# Side-chain replacements in a nanobody against a DUF4160 protein

The target was a DUF4160 domain-containing protein from Cyanobacteriota.

Target sequence: MPEVTRFYGIVIKIFFADHPPPHFHAVYGEYNALVGIESLKIIEGDLPSRAEKMVIEWATLYQKELLNMWNSQEFNKLPPLK

Starting nanobody (numbered sequentially, not by an antibody scheme): QVQLQESGGGLVQPGGSLRLSCAASGFTSDIFYLSWVRQAPGEGREWVSDIYVATDHKFYADSVKGRFTIARDNVKNTLYLLMDSLKSDDTAVYYCAREDSVTSLEEGYFNHWGQGTQVTVSS

Predicted starting complex, target first:
């Protein structure tokens, strides 16, 4: 599962799965969450609130690129949250 | 200039409900959190709930999850906290506050504060 980026100990990975909706994986320590690319909400799993906030801030910046990767099924690395 | 003014506090019995309001003005963007933070007598400040204005995402502390609801009226620029099933442990001064972005996984940095509104839960 390719790593798109990481920041503050959070690792972002993307699934090229055949199941909608478009989503990515956010991993922080023992926490693992699937996050909808279009909704920016956790679909499955959990994150501590402050980690979730960082993920949402980052994904808001790169939502278009994440959706492009999902739709094209071509992996690209993205910049971390500053 | 950012201005935050809370209202709606009061005395309520255990199990009761209250709605707090925060009139919020002076914003030039939507890239921030509007937050409720409370402080009980002799205690530190405790984050309660917030909303990310840009996306309307809502967050709750475990201690209030399922009992409190945060909401925002975009037209009136008013933040609300609907508090149900109140307990004595909820007694505190409730502040409306702003956090621009998360820079720590452990602590919030709130760069604007209201003056607070008292909530007292007692029989």
């Amino acid at each position: 599962m390719p790593e798109v980026t990481r920041f503050y100990g959070i690792v972002i990975k993307i699934f090229f799965a055949d199941h909608p909706p478009p989503h990515f994986h956010a991993v922080y320590g023992e926490y693992n969450a699937l996050v909808g690319i279009e909704s920016l909400k956790i679909i499955e799993g959990d994150l501590p609130s402050r980690a979730e906030k960082m993920v949402i801030e980052w994904a808001t910046l790169y939502q278009k690129e994440l959706l492009n990767m999902w739709n094209s099924q071509e992996f690209n690395k993205l910049p971390p949250l500053k | 200039q950012v201005q935050l003014q809370e209202s709606g506090g009061g005395l309520v019995q255990p199990g009761g409900s209250l709605r707090l309001s925060c009139a919020a003005s002076g914003f030039t963007s939507d890239i921030f959190y509007l937050s409720w933070v409370r402080q009980a007598p002799g205690e530190g400040r405790e984050w309660v709930s917030d909303i990310y204005v840009a996306t309307d995402h809502k967050f709750y502390a475990d201690s209030v999850k399922g009992r409190f609801t945060i909401a925002r009226d975009n037209v009136k620029n008013t933040l609300y906290l609907l508090m149900d099933s109140l307990k004595s442990d909820d007694t505190a001064v409730y502040y409306c506050a702003r956090e621009d972005s998360v820079t720590s996984l452990e602590e919030g940095y709130f760069n604007h504060w209201g003056q607070g509104t008292q909530v007292t839960v007692s029989s």

All structures were generated computationally, and the effects on binding were predicted from them rather than measured.

## 1. F59Q

Replacing F59 in the binder's CDR2 with glutamine decreased predicted affinity sharply. In the starting design, which served as the parent, the phenyl ring lay against E52, K53 and I56 on a target helix. The variant could not be placed reliably on the target. A flexible, polar amide was probably a poor substitute for a ring covering isoleucine and the hydrocarbon stems of charged side chains.

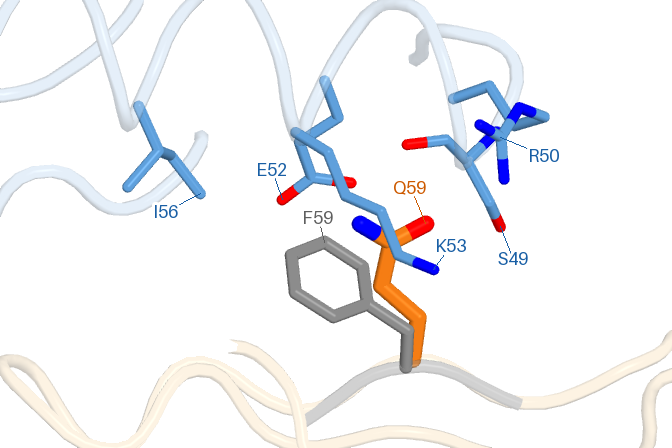
F59Q overlaid on the parent's pose, with the old side chain gray, the new one orange, and target residues S49, R50, E52, K53 and I56 blue. Throughout, dashed lines are the polar contacts of just the one model drawn; a bond that most other predictions lack is treated as absent in the text.

## 2. Y52F and L105Y

Together, Y52F in CDR2 and L105Y in CDR3 caused a large decrease in predicted affinity. The parent's Y52 rested against target I56 and E57, while its L105 sat among target Y8, Y28, R50, A51 and M54. No dependable binding arrangement emerged for the variant. Tyrosine may have been too bulky for the leucine site, but this pair could not show which replacement was responsible.

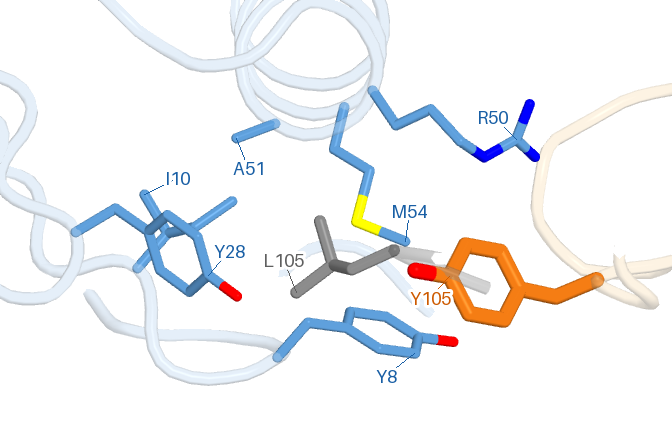
L105Y overlaid on the parent's pose, with target Y8, I10, Y28, R50, A51 and M54.

## 3. Y33W

With Y33W in CDR1, predicted affinity increased greatly. Like tyrosine, tryptophan lay against target K53 and E57 and hydrogen-bonded to E57. Elsewhere, binder Y52 gained contact with target T60, binder F59 reached target S49, and binder S101 formed a hydrogen bond to target E57, although binder L105 lost contact with target R50.

The indole offers a broader surface while still providing a hydrogen-bond donor, and it may have seated the neighbouring loops more snugly on the helix. This variant became the parent.

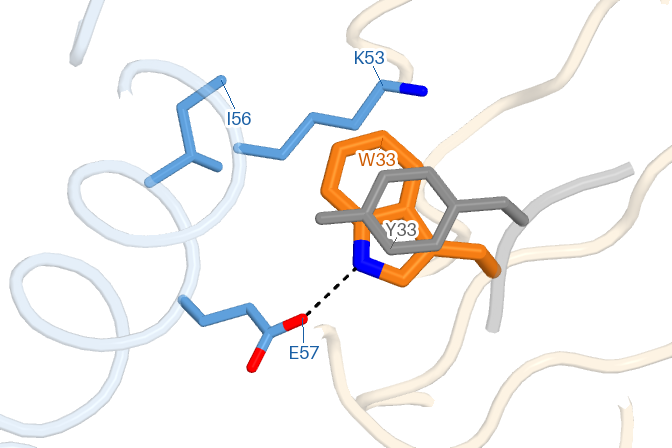
Y33W beside target K53, I56 and E57.

## 4. I31F

The CDR1 replacement I31F left predicted affinity essentially unchanged. Isoleucine had made no consistent contact with the target, whereas phenylalanine reached target T60. This added contact was apparently worth little in this setting, and the parent kept I31.

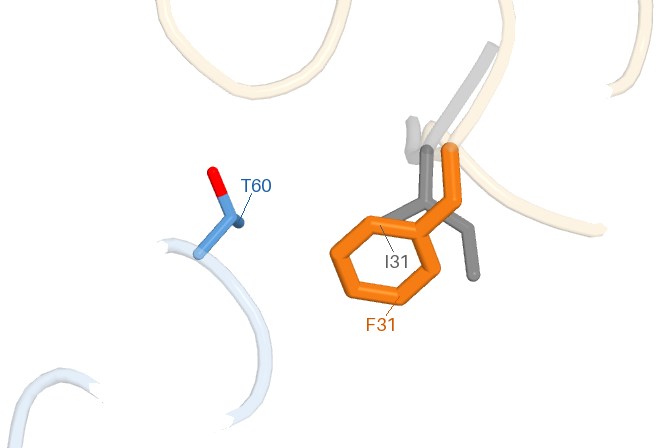
I31F beside target T60.

## 5. E106F

Introducing E106F into CDR3 decreased predicted affinity. Glutamate had only grazed target R50. The ring settled against target R50, K53 and M54, and binder T103 gained contact with target Y8.

However, the salt bridge from binder E99 to target R50 disappeared, and target E57 lost both its packing with binder W33 and its hydrogen bond from binder S101. The new nonpolar contacts probably did not repay these losses.

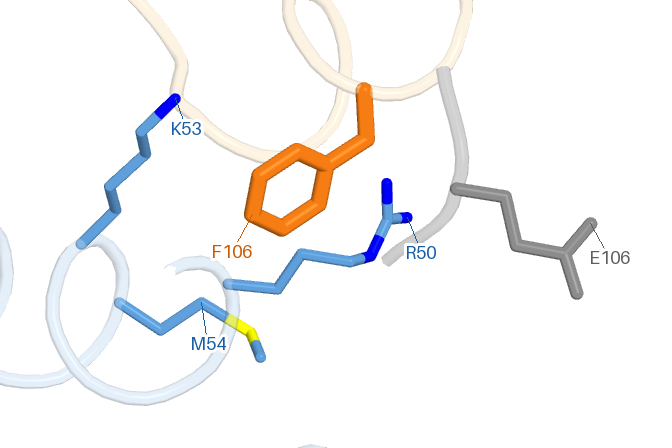
E106F with target R50, K53 and M54, the parent overlaid on the variant's pose.

## 6. W33D

Changing binder W33 to aspartate brought a steep decrease in predicted affinity. The indole had covered target K53 and E57 and hydrogen-bonded to the latter, and without it the binder's placement became uncertain. Aspartate supplies little packing surface and normally has no side-chain donor. Its negative charge may also have been repelled by E57.

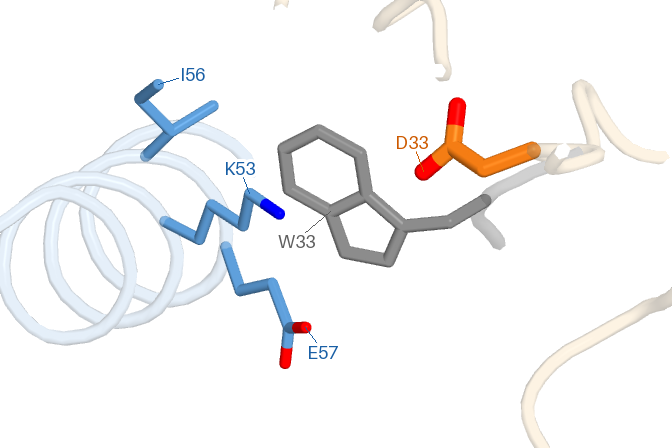
W33D overlaid on the parent's pose, with target K53, I56 and E57.

## 7. D50G and F59I

When CDR2 carried both D50G and F59I, predicted affinity decreased greatly. Glycine removed the salt bridge to target K53. Isoleucine retained the phenyl ring's contacts with target S49, E52 and K53 but no longer reached I56.

Binder W33 now met target I56, and framework residue W47 met target S49 and K53. Meanwhile, binder H57 lost its packing against target L40, and binder S101 lost its bond to target E57. The missing charge pair and the missing ring could each have contributed.

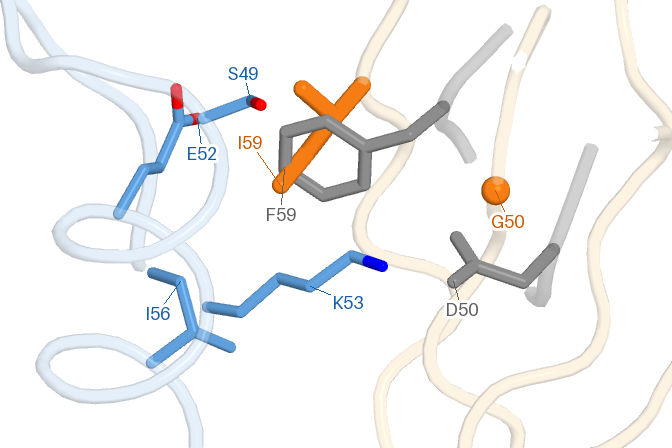
D50G and F59I with target S49, E52, K53 and I56.

## 8. E107D

Shortening E107 in CDR3 to aspartate decreased predicted affinity. The parent used the backbone at this position to hydrogen-bond to target R50, whereas D107 had no lasting target contact. Since the charge was preserved, side-chain length may have mattered by influencing how the loop presented its backbone.

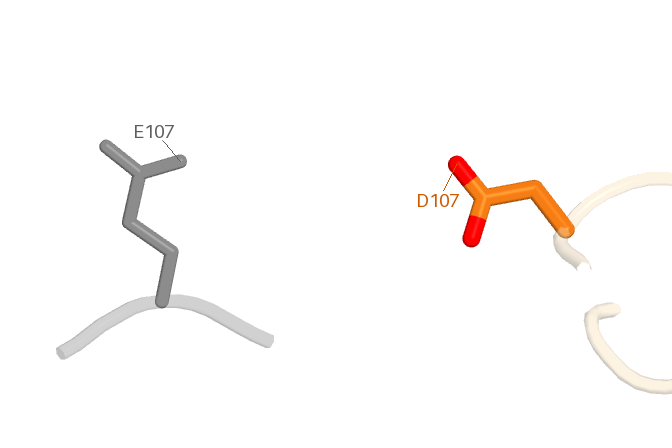
E107D with the parent overlaid on the variant's pose and no target residue close enough to draw.

## 9. E107Y

Tyrosine at the same binder position, E107Y, also gave a decrease in predicted affinity. The new residue made no stable target contact. Target R50 lost its hydrogen bonds to the binder backbone at 104 and 107, along with its salt bridge to binder E99.

Binder V102 gained a backbone bond to R50 but lost packing against target E57, while binder T103 met target Y8 and M54. These shifts suggested that glutamate had helped hold CDR3 in a more favorable shape.

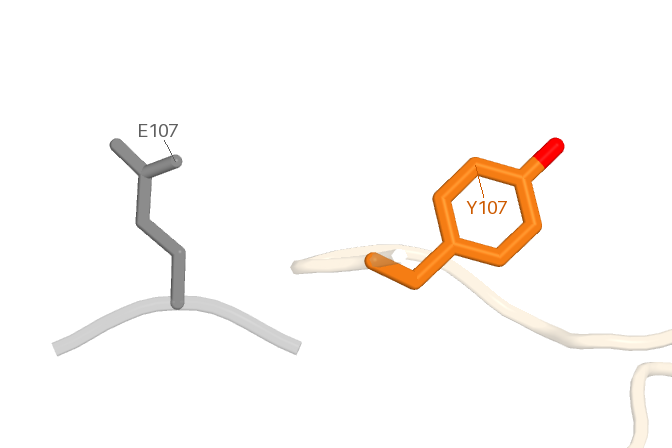
E107Y with the parent overlaid on the variant's pose and no target residue close enough to draw.

## 10. V102F

The CDR3 replacement V102F decreased predicted affinity sharply. Valine had fitted against target K53, M54 and E57. Phenylalanine kept the backbone hydrogen bond to E57, but its packing was with target R50 and K53.

R50 exchanged its salt bridge to binder E99 for one to E106 and lost its bond to the binder's S104 backbone. Binder T103 reached target Y8, while binder L105 left target Y28. The ring was probably too large to fit without disturbing the loop.

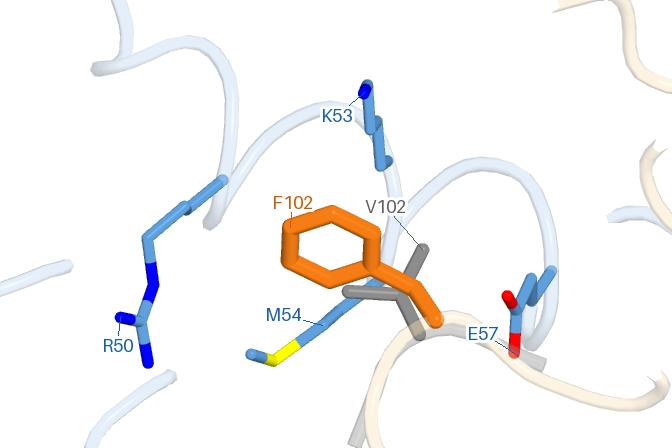
V102F with target R50, K53, M54 and E57.

## 11. Y52T

Placing threonine at binder position 52, Y52T, led to a large decrease in predicted affinity. Tyrosine had spanned target I56, E57 and T60, and the variant yielded no trustworthy model of the complex. Threonine retains a hydroxyl but lacks the ring's reach and flat face, which were probably what this stretch of helix required.

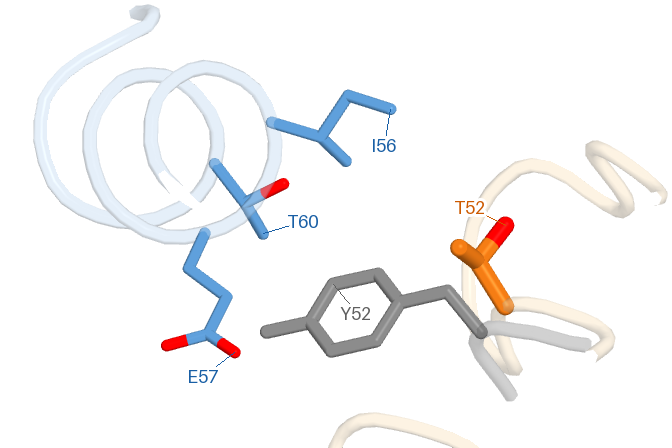
Y52T overlaid on the parent's pose, with target I56, E57 and T60.

## 12. F59N

With F59N in CDR2, predicted affinity decreased steeply. Phenylalanine had covered target S49, E52, K53 and I56, whereas asparagine only skimmed S49, E52 and K53. Binder H57 gained a hydrogen bond to target E52 but lost packing against target L40. Target K53 gained packing with binder D50 and a salt bridge to binder E99.

These additions apparently could not replace the ring. As with glutamine, a polar amide seemed ill suited to position 59.

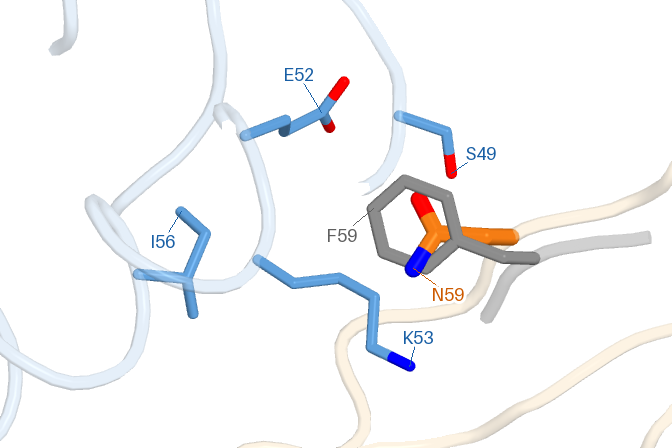
F59N with target S49, E52, K53 and I56.

## 13. S101N

Exchanging S101 in CDR3 for asparagine greatly decreased predicted affinity. Serine had hydrogen-bonded to target E57, and the variant had no well-defined position on the target. Asparagine can also donate hydrogen bonds, so its greater size or different geometry may have been the difficulty, though no reliable contacts were available to confirm this.

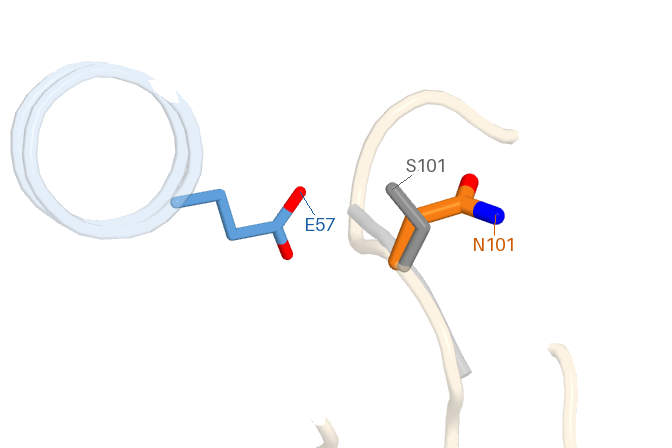
S101N beside target E57.

## 14. T103W and S104Y

Combining T103W and S104Y in CDR3 produced a large decrease in predicted affinity. Threonine had lightly brushed target Y8, R50 and M54, and tryptophan made firmer contact with M54. At position 104, the backbone bond to R50 vanished and tyrosine found no consistent partner.

Binder E99 also lost its salt bridge to target R50, and binder L105 lost contact with target Y28 and A51. Adjacent bulky rings may have distorted the loop, but their separate effects were not resolved.

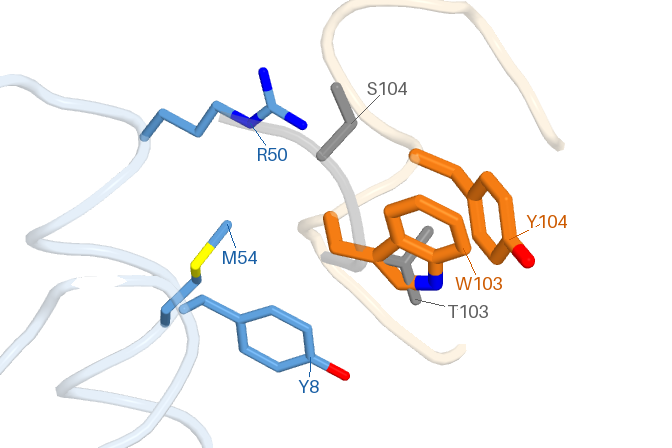
T103W and S104Y with target Y8, R50 and M54.

## 15. G108Y

The CDR3 replacement G108Y increased predicted affinity. Glycine had scarcely reached target R50, whereas tyrosine lay against it, and binder L105 regained its own contact with that arginine.

Aromatic rings pair well with arginine's flat guanidinium group and hydrocarbon stem. The gain probably came from adding surface around R50 while leaving its polar partners in place. This variant, carrying W33 and Y108, became the parent.

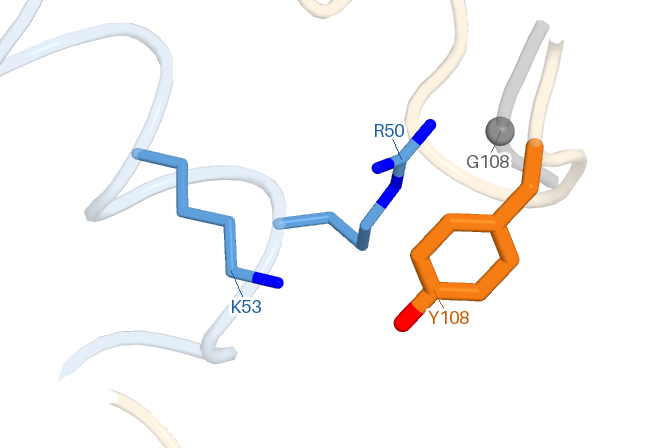
G108Y with target R50 and K53.

## 16. T103V

After T103V in CDR3, predicted affinity stayed about the same. Both side chains made only glancing contact with target Y8 and M54. Swapping a hydroxyl for a methyl preserves the branched shape and seemed to matter little at such a loosely engaged position. The parent kept T103.

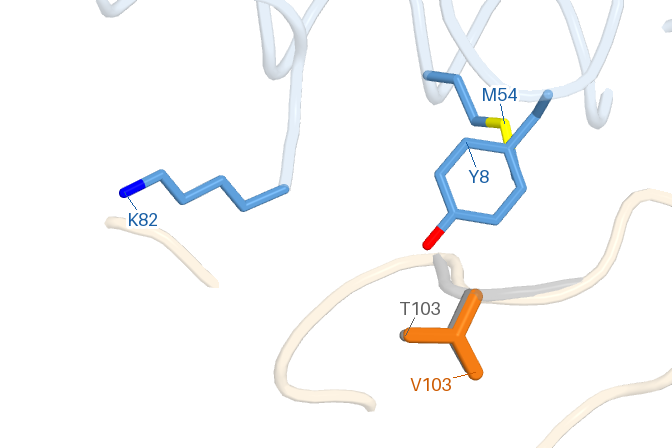
T103V with target Y8, M54 and K82.

## 17. I31F and Y52F

Pairing I31F in CDR1 with Y52F in CDR2 gave an increase in predicted affinity. Where I31 had lacked a regular partner, F31 lay against target E57, T60 and L61. F52 preserved tyrosine's contacts with target I56, E57 and T60, so those contacts did not need the hydroxyl.

I31F alone had been neutral in an earlier parent, where it reached only T60. Removing the hydroxyl may have let F31 settle further onto the helix, but the parent had also acquired Y108, so neither replacement could take the credit alone. Both were carried into the new parent.

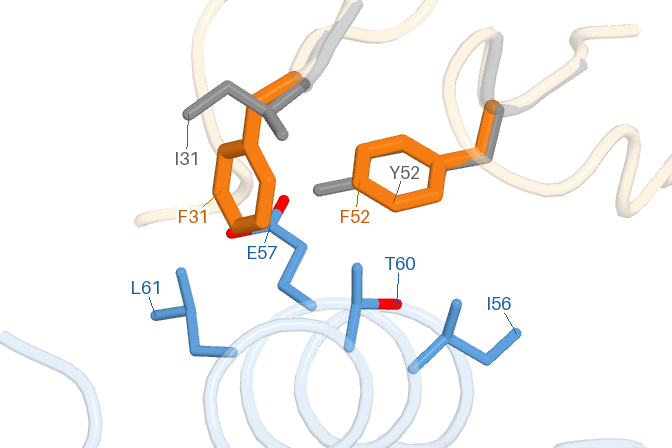
I31F and Y52F with target I56, E57, T60 and L61.

## 18. V102Y

Replacing binder V102 with tyrosine decreased predicted affinity greatly. In this parent, valine contacted target R50, K53, M54 and E57. Tyrosine kept R50, M54 and the backbone bond to E57 but lost the packing against K53 and E57. As with phenylalanine, the salt bridge from binder E99 to target R50 broke, again suggesting that a ring crowded this site.

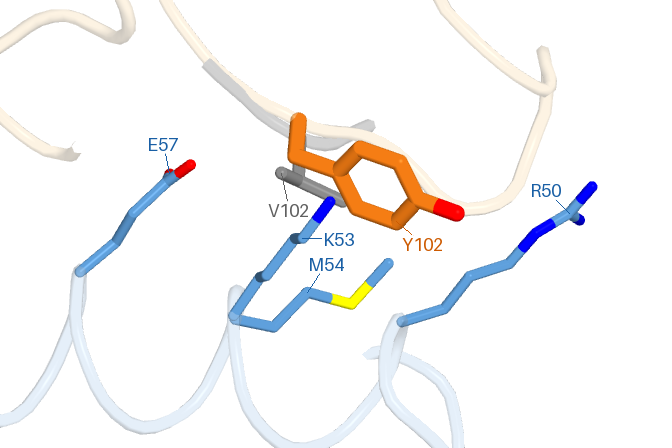
V102Y with target R50, K53, M54 and E57.

## The resulting design and what the target favors

Variant 17 was the best overall. It carried I31F, Y33W, Y52F and G108Y, and showed a large increase in predicted affinity over the start, with a confidently modelled interface.

Final sequence: QVQLQESGGGLVQPGGSLRLSCAASGFTSDFFWLSWVRQAPGEGREWVSDIFVATDHKFYADSVKGRFTIARDNVKNTLYLLMDSLKSDDTAVYYCAREDSVTSLEEYYFNHWGQGTQVTVSS

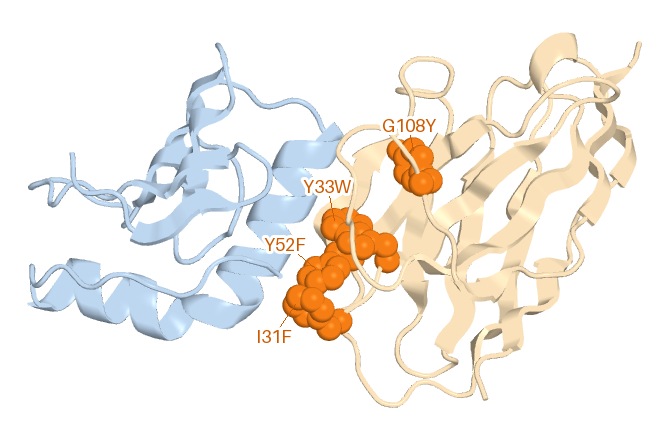
The final complex, with the target pale blue, the binder pale orange, and side chains that differ from the start as orange spheres.

The predictions favor aromatic coverage of the target's helical face from S49 to L61. On the binder, this means tryptophan at 33 for both packing and a hydrogen bond to target E57, an aromatic ring at 52, and phenylalanine at 59. Phenylalanine at 31 is favored in combination with F52, and tyrosine at 108 adds cover for target R50.

The favored designs also give the target's charged residues specific partners. Binder D50 pairs with target K53, and the small hydroxyl side chain of binder S101 bonds to target E57. Target R50 is held by binder E99 and the backbone at 104 and 107, with glutamate preferred at 107. Compact aliphatic side chains at binder 102 and 105 sit against target M54 and its neighbours, while binder H57 bonds to the target backbone at S39 and L40. Support for H57 and E99 comes from contacts alone, and D50, S104 and L105 were changed only in pairs.

The predictions argue against small or polar substitutes for the rings at binder 33, 52 and 59, against rings at 102, and against asparagine at 101. They also disfavor added CDR3 bulk that gains contacts at the cost of the salt bridge and hydrogen bonds around target R50.